The target is a bacterial Ig domain-containing protein from Streptomyces.

Target sequence: MQITALHDEDGDPNTPQDGYYADTTVAANAQSSSVSYQVNKKKVKAGDILTVQDKVTLPKGVERAGTEVFLQTYWDSEYHVKTTTEDDGFFVLSVRVSREGDTFRLRTAPTDLYVAGTDQPLPITNTSLPRT

Starting nanobody, numbered sequentially rather than by an antibody scheme: QVQLQESGGGLVQAGGSLRLSCAASGTLDNIIMMGWYRQAPGKERELVAGIIEGFPPVYADSVKGRFTISRDNAKNTVYLQMNSLKPEDTAVYYCAVMRLGGGPYTHSTPYWGQGTQVTVSS

Predicted structure:
């Protein structure tokens, strides 16, 4: 299942396993990267559109265009939406929240072997989940 | 189906101004972004400015402070005010709209205008 914003290269929905983060290989001495983000809502319910945007920052001298950004909204990280960044690191991702959406994380996958991606929890609560 | 009608392009001297308009019609629910892209000869299409639901407008670094995007919701029209134009702003400018599908994990569907030429002479 792959949903991307304006930069979805093929536009077709995919099964949950396409574009999974697991293929990122990082050298042992990799430099850090970071992601800044803004969300349109911190409290969501089933059917709401959650939008996350801002920028990926890579070390100086590293090409910023084309970094993959993944938005996970379910405990099984194979279910996610993704996009690629603009030249300046900008991204926007949207997903319609499912009733089962219980995990909200933003992940990046830089293409440079010597640059580590990030895995950032998001401050989002799904009010459609049963209370514990 | 979203239909987009662009207008306002043309030839202008460096330092001049132009205002682009894009009127949207058709199915306009669940729009997450309306904006402008541009493509110069021999280059890839790049985002220039966008209005994303729930956020302040975004701009490419190369146009910040010179270009202003705005929207008239009553007319479903987005505008790009382009000031202090430079020869490097010469490109075909495309209006774009992104709509999100109805179910979870659905893809966004991009809709594009036919483009309007902006030429900035030195």
């Amino acid at each position: 299942m792959q949903i991307t914003a304006l930069h979805d290269e093929d536009g077709d929905p995919n099964t949950p396993q396409d574009g999974y983060y697991a293929d990122t290989t990082v050298a042992a001495n990799a430099q850090s990267s970071s992601v800044s983000y803004q969300v349109n809502k911190k409290k969501v319910k089933a059917g709401d559109i959650l939008t996350v945007q801002d920028k990926v920052t890579l070390p100086k001298g590293v090409e910023r265009a084309g970094t993959e950004v993944f938005l996970q909204t379910y405990w099984d990280s194979e279910y996610h939406v993704k996009t690629t960044t603009e030249d300046d690191g900008f991204f926007v991702l949207s997903v319609r929240v499912s009733r089962e959406g219980d995990t909200f994380r933003l992940r990046t996958a830089p293409t440079d072997l010597y640059v580590a991606g990030t895995d950032q929890p998001l401050p989002i609560t799904n009010t459609s989940l049963p209370r514990t | 189906q979203v239909q987009l009608q662009e207008s306002g392009g043309g030839l202008v001297q460096a330092g001049g101004s132009l205002r682009l308009s894009c009127a949207a019609s058709g199915t306009l629910d669940n729009i997450i972004m309306m904006g402008w892209y541009r493509q110069a000869p021999g280059k890839e299409r790049e985002l220039v400015a966008g209005i994303i639901e729930g956020f302040p407008p975004v701009y490419a670094d190369s146009v910040k402070g010179r270009f202003t995007i705005s929207r008239d919701n009553a007319k479903n029209t987005v505008y790009l005010q382009m000031n202090s134009l430079k020869p490097e702003d010469t490109a075909v400018y495309y209006c774009a709209v992104m709509r999100l599908g109805g179910g979870p994990y659905t893809h966004s569907t991009p809709y594009w205008g036919q483009g309007t030429q902006v030429t900035v002479s030195s």

All structures and binding outcomes here are computer predictions, not measurements.

## Mutant 1

What does p.His107Asn do in the binder's CDR3, where histidine only grazes target Gln2, Ile3 and Asp8? It comes out ahead in the prediction and becomes the incumbent. In a shifted pose, Asn107 rests against target Val81 and hydrogen-bonds to the Lys82 backbone, while binder Tyr105 trades its contacts for hydrogen bonds to target Gln17 and Ser98. The small amide probably suits this exposed backbone.

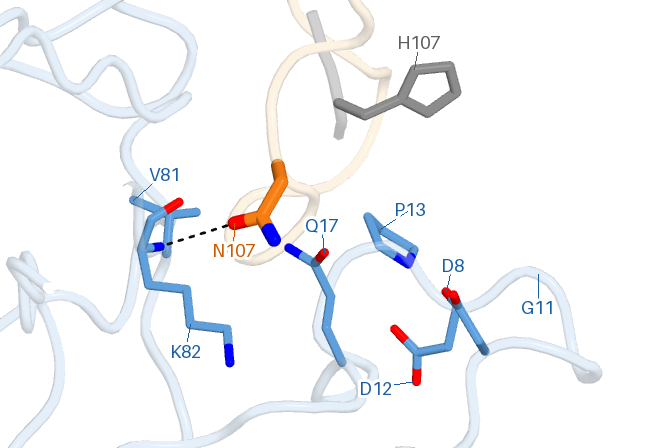
Mutation p.His107Asn near target Val81 and Lys82, with the old side chain gray, the new one orange and target residues blue. These views use one predicted model apiece and draw its polar contacts as dashes; only those that persist from model to model count as bonds in the text.

## Mutant 2

How does p.Asn30Ile/p.Phe55Leu/p.Gly103Ser/p.Ser108Gly fare, when Phe55 covers target Gln38, Val39, Asn40, Thr51 and Gln53 and the others hardly make contact? It falls far behind in the prediction. Leu55 misses target Thr51, the pose moves, and binder Tyr105 loses its hydrogen bonds. Leucine may be too small for this patch, though the other mutations could share the blame.

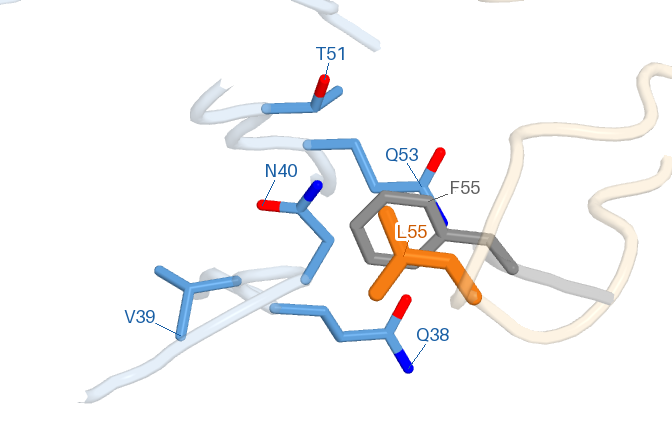
Mutation p.Phe55Leu beside target Gln38, Asn40 and Thr51.

## Mutant 3

Binder Leu100 lies against target Ile49, Ser94, Val95 and Arg96, so what follows from p.Leu100Arg? The predicted effect is strongly negative. The binder shifts, and Arg100 keeps those neighbors except Val95. In this background, a positive charge beside target Arg96 may cost more than it returns.

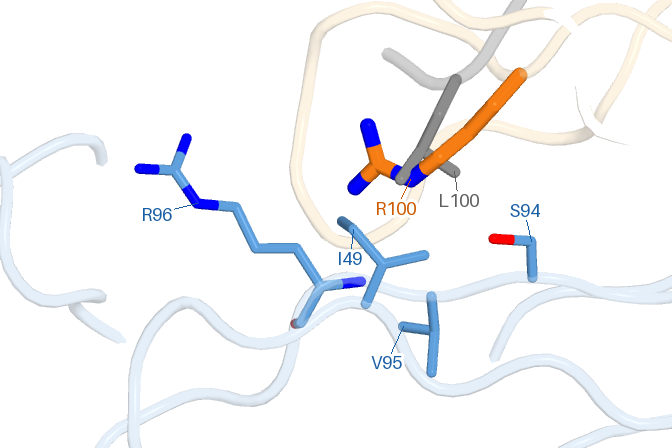
Mutation p.Leu100Arg among target Ile49, Ser94, Val95 and Arg96.

## Mutant 4

What about p.Asn30Thr/p.Ile32Ser/p.Tyr105Leu/p.Asn107Phe? Asn30 is peripheral, Ile32 meets target Ser94, Tyr105 reaches target Asn14, Gln17, Tyr74, Tyr79 and Ser98, and Asn107 holds target Val81 and Lys82. The mutant lands far behind in the prediction and cannot be placed reliably on the target. Removing hydrogen-bonding groups and packing together plausibly leaves too little to orient it.

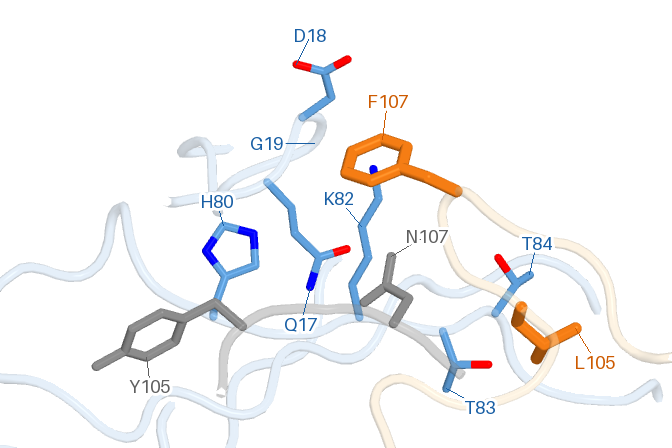
Mutations p.Tyr105Leu/p.Asn107Phe laid onto the incumbent's pose, near target Gln17, His80 and Lys82.

## Mutant 5

What happens when p.Asn107Trp alone replaces the asparagine touching target Val81 and bonding to the Lys82 backbone? The predicted effect is large and negative. In an altered pose, Trp107 merely brushes target Thr4 and Ala5. A bulky ring apparently cannot reproduce the amide's close approach to the strand.

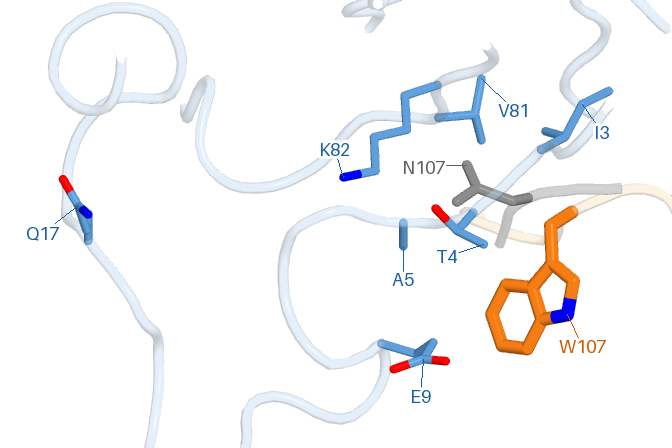
Mutation p.Asn107Trp with target Thr4, Ala5, Val81 and Lys82.

## Mutant 6

Where does p.Ile31Val/p.Arg99Leu/p.Leu100Arg/p.Pro110Lys lead, given that only Leu100 has steady contacts, with target Ile49 and Ser94 through Arg96? It comes out ahead in the prediction, and all four mutations carry forward.

Lys110 forms a salt bridge with target Glu86, and Arg100 hydrogen-bonds to target Ser94 while retaining Ile49 and Val95, despite the nearby Arg96. The shifted binder brings its Ile32, Met33 and Tyr37 against target Val92, Phe90 and Glu86, respectively, although its Tyr105 loses hydrogen bonds. Since p.Leu100Arg alone falls far behind, its companions probably accommodate it, perhaps through the salt bridge or removal of the adjacent Arg99 charge.

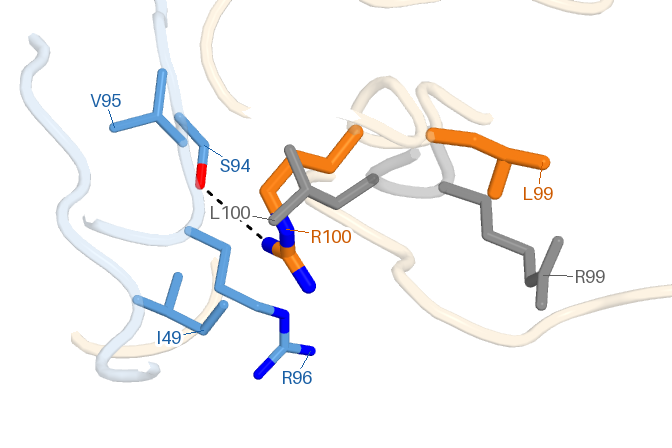
Mutations p.Arg99Leu/p.Leu100Arg near target Ile49, Ser94 and Arg96.

## Mutant 7

Does p.Gly102Arg matter, at a loop position with no lasting target contact? The prediction is essentially unchanged, and the incumbent stays. Arginine finds no partner either and presumably faces solvent.

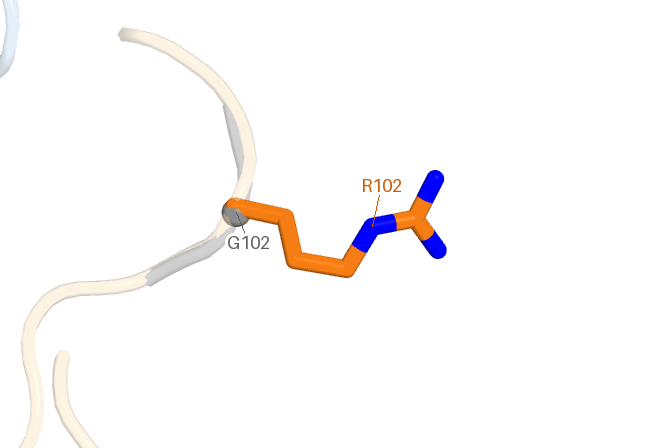
Mutation p.Gly102Arg, with no target residue close enough to draw.

## Mutant 8

In CDR2, Glu53 has no steady partner and Val58 leans on target Phe90, so what does p.Glu53Pro/p.Val58Arg bring? The predicted effect is positive, making this the incumbent. Pro53 remains uninvolved and Arg58 still meets Phe90, so direct contacts explain little. Binder Glu44 no longer sits near target Asp87, and a more positive binder may suit that acidic region, but neither mutation is tested alone.

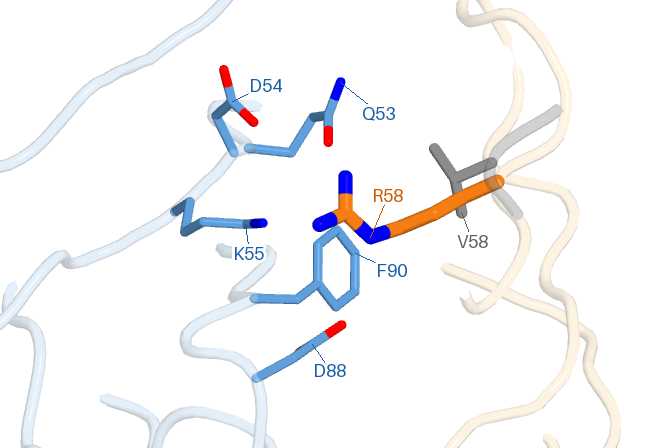
Mutation p.Val58Arg near target Asp54, Asp88 and Phe90.

## Mutant 9

What comes of p.Pro104Gly, which removes a ring resting on target Ser98? The mutant draws level in the prediction and is not adopted. Gly104 only skims target Val81, Val95 and Arg96, suggesting that the proline's contact contributes little.

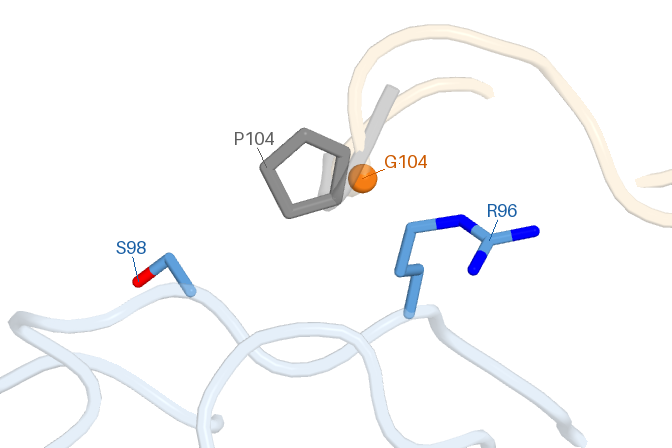
Mutation p.Pro104Gly beside target Arg96 and Ser98.

## Mutant 10

How does p.Pro104Val/p.Asn107Arg compare, replacing the partners of target Ser98 and the Lys82 backbone? It comes out behind in the prediction. Val104 makes only glancing contact, while Arg107 loses the backbone hydrogen bond and puts positive charge near target Lys82. Since position 104 tolerates glycine, the arginine is the likelier cause.

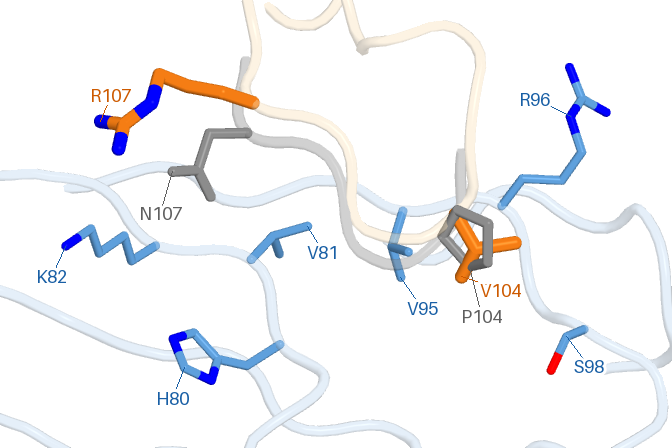
Mutations p.Pro104Val/p.Asn107Arg near target Lys82 and Ser98.

## Mutant 11

What results from p.Ile52Leu/p.Phe55Tyr/p.Arg58Leu/p.Asn107Ser? Ile52 touches target Gln53, Phe90 and Val92, Phe55 covers the patch around target Val39, Arg58 meets target Phe90, and Asn107 bonds to target Lys82. The prediction puts the mutant far behind. Tyr55 adds hydrogen bonds to the target backbone, but the pose moves, Leu52 leaves Phe90 and Ser107 scarcely reaches Lys82. Binder Tyr37 also loses its bond to target Glu86, and together these losses seem to outweigh the gains.

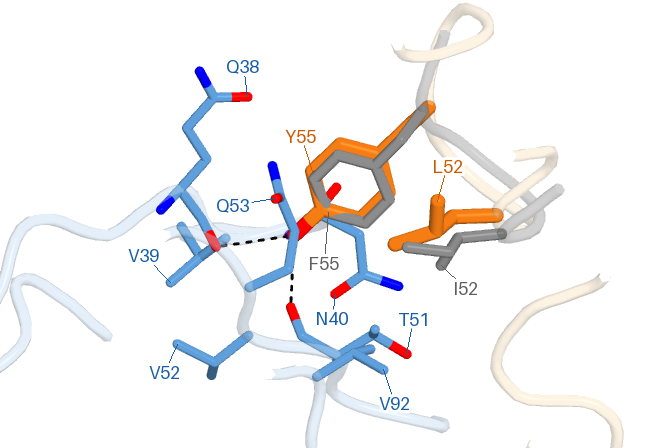
Mutations p.Ile52Leu/p.Phe55Tyr near target Gln38, Gln53 and Val92.

## Mutant 12

How does the surface formed by target Gln53, Phe90 and Val92 receive p.Ile52His in place of its isoleucine partner? The predicted effect is sharply negative, and no dependable arrangement of the complex emerges. A polar ring probably fits poorly against this largely hydrophobic spot.

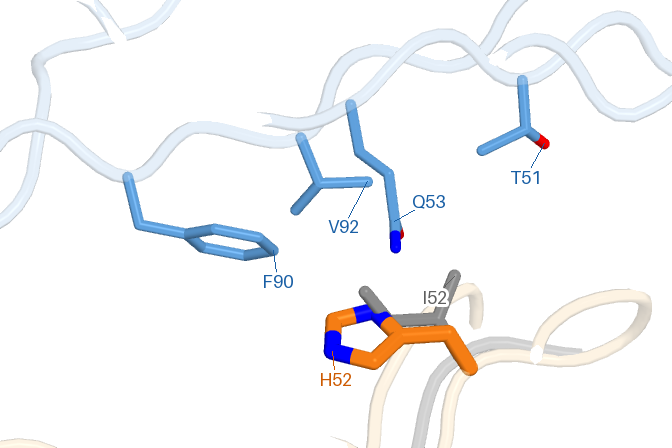
Mutation p.Ile52His with target Gln53, Phe90 and Val92.

## Mutant 13

Binder Tyr105 now nestles among target Tyr74, Tyr79 and His80, so what does p.Tyr105Lys change? The predicted effect is about neutral, and tyrosine stays. Lys105 lies along target Glu78 and Tyr79, while binder Pro104 gains a main-chain hydrogen bond with target His80. The loop seems to exchange one set of contacts for a comparable one.

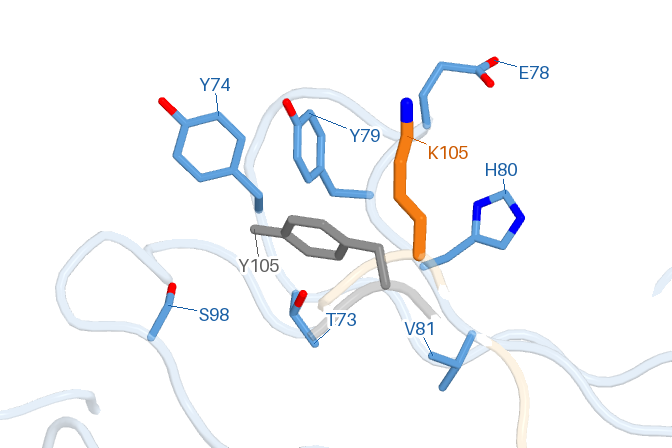
Mutation p.Tyr105Lys among target Tyr74, Glu78, Tyr79 and His80.

## Mutant 14

What does p.Tyr105Trp/p.Thr106Arg/p.Asn107Arg/p.Lys110Arg do to residues that respectively contact the target's Tyr79 cluster, graze Val81, bond to Lys82 and pair with Glu86? The mutant trails far behind in the prediction. Arg110 keeps the salt bridge and Arg107 adds one to target Glu68, but the pose shifts and Trp105 makes little contact. Arg107 also gives up the backbone bond and approaches the charge of target Lys82, which may outweigh its new pairing.

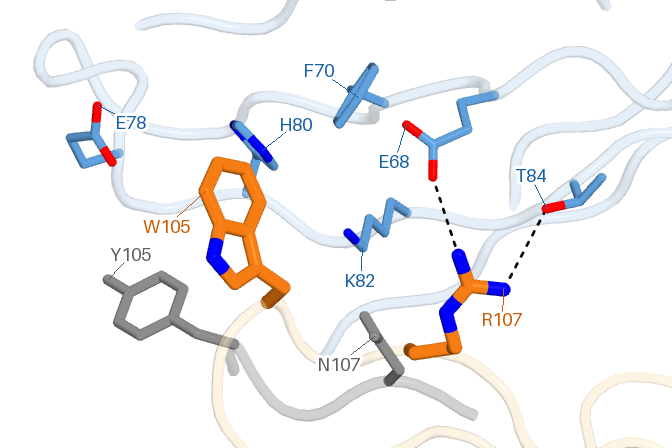
Mutations p.Tyr105Trp/p.Asn107Arg near target Glu68, His80 and Lys82, with the incumbent laid onto the new pose.

## Mutant 15

Where does p.Met33Arg/p.Arg100Asp/p.Tyr105Ser/p.Asn107Thr land, replacing partners of target Phe90, Ser94, Tyr79 and Lys82, respectively? It ends up far behind in the prediction, with its placement uncertain. Charge beside Phe90 and shorter side chains at binder positions 100 and 105 could all erode packing, but their effects cannot be separated.

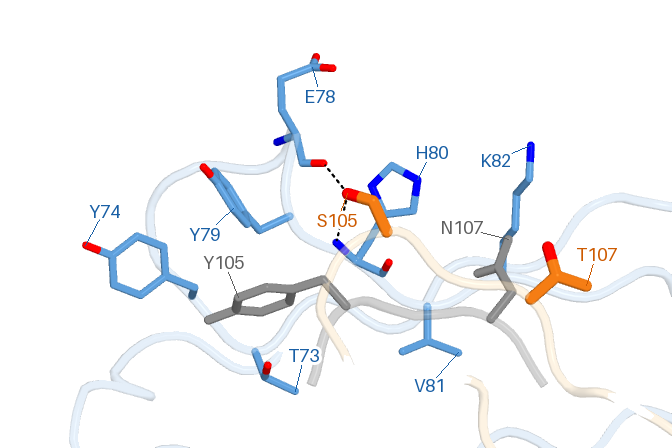
Mutations p.Tyr105Ser/p.Asn107Thr near target Tyr74, Tyr79 and Lys82.

## Mutant 16

And p.Phe55Tyr/p.Pro104Ser/p.Thr106Ile/p.Lys110Arg, whose original residues meet the target's Val39 patch, Ser98, Val81 (faintly) and Glu86? The predicted effect is strongly negative. Tyr55 bonds to the backbone of target Gln38, Asn40 and Thr51 but loses packing against Val39 and Thr51. The salt bridge survives, while binder Arg100 loses its bond to target Ser94. Both mutants carrying Tyr55 fare poorly, hinting that the hydroxyl is unhelpful, though neither isolates it.

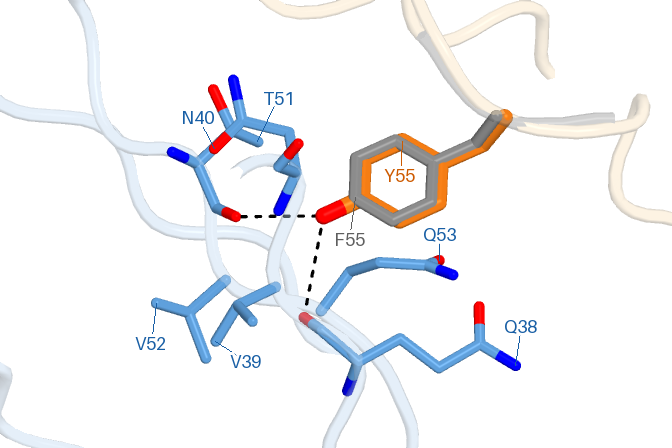
Mutation p.Phe55Tyr beside target Gln38, Val39, Asn40 and Thr51.

## Mutant 17

What follows when p.Ile52Leu/p.Phe55Asn alters the residues covering the target's Phe90 and Val39 patches? The prediction leaves this mutant far behind. Leu52 retains isoleucine's partners, whereas Asn55 only brushes target Gln38 and Gln53, and some CDR3 contacts disappear. Loss of the broad aromatic face is the likeliest explanation.

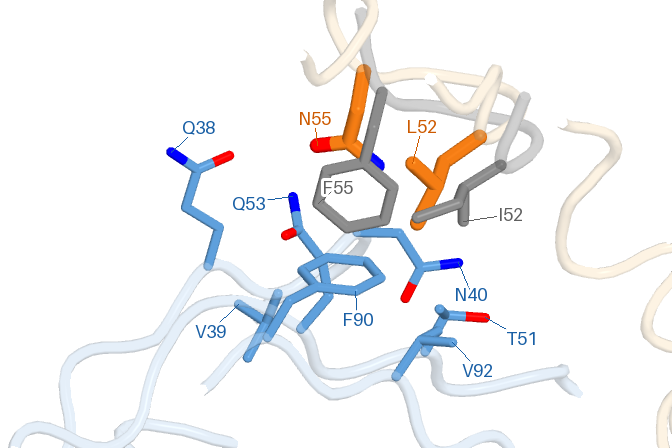
Mutations p.Ile52Leu/p.Phe55Asn near target Gln38, Gln53 and Phe90.

## Mutant 18

How does p.Asn107Glu play out, where the amide bonds to the backbone of target Lys82? The prediction is roughly a tie, so asparagine remains. Glu107 preserves that bond and touches target Val81, suggesting that the bond matters more than which of these side chains is present.

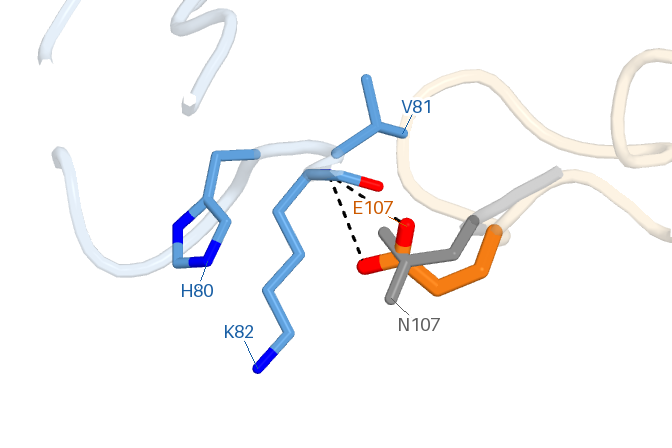
Mutation p.Asn107Glu beside target His80, Val81 and Lys82.

## What the target wants

The best design is mutant 8, which carries p.Ile31Val/p.Glu53Pro/p.Val58Arg/p.Arg99Leu/p.Leu100Arg/p.His107Asn/p.Pro110Lys. It comes out far ahead of the start in the prediction, with a confidently modelled interface.

Final sequence: QVQLQESGGGLVQAGGSLRLSCAASGTLDNVIMMGWYRQAPGKERELVAGIIPGFPPRYADSVKGRFTISRDNAKNTVYLQMNSLKPEDTAVYYCAVMLRGGGPYTNSTKYWGQGTQVTVSS

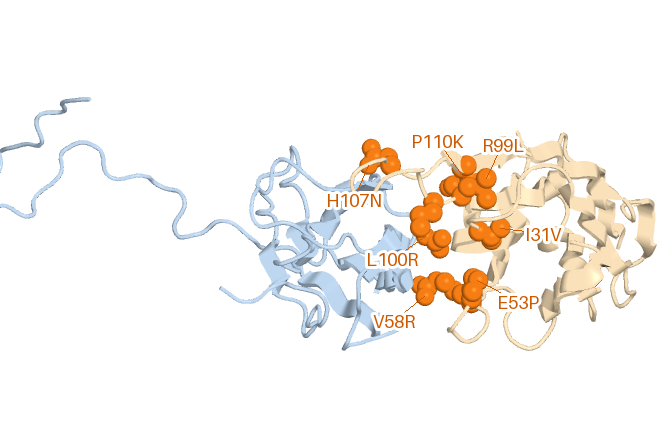
The final complex, with the target pale blue, the binder pale orange and side chains that differ from the start as orange spheres.

The predictions favor hydrophobic coverage of the target's strands: binder Phe55 over the Val39 and Thr51 patch, and binder Ile52 against Phe90 and Val92, supported by the binder's Ile32, Met33, Leu47, Arg58 and Met98.

Around this core, they favor asparagine or glutamate at binder position 107 to engage the target's Lys82 backbone, and binder Lys110 and Tyr37 facing target Glu86. Binder Arg100 bonds to target Ser94 but is favored only alongside its companion mutations. Binder positions 102, 104 and 105 each tolerate a very different side chain.

The predictions argue against histidine at 52 and tryptophan at 107 and, less directly, against arginine at 107 or replacing Phe55. Extra hydrogen bonds and salt bridges do not appear worth sacrificing established packing or the bond to the target's Lys82 backbone.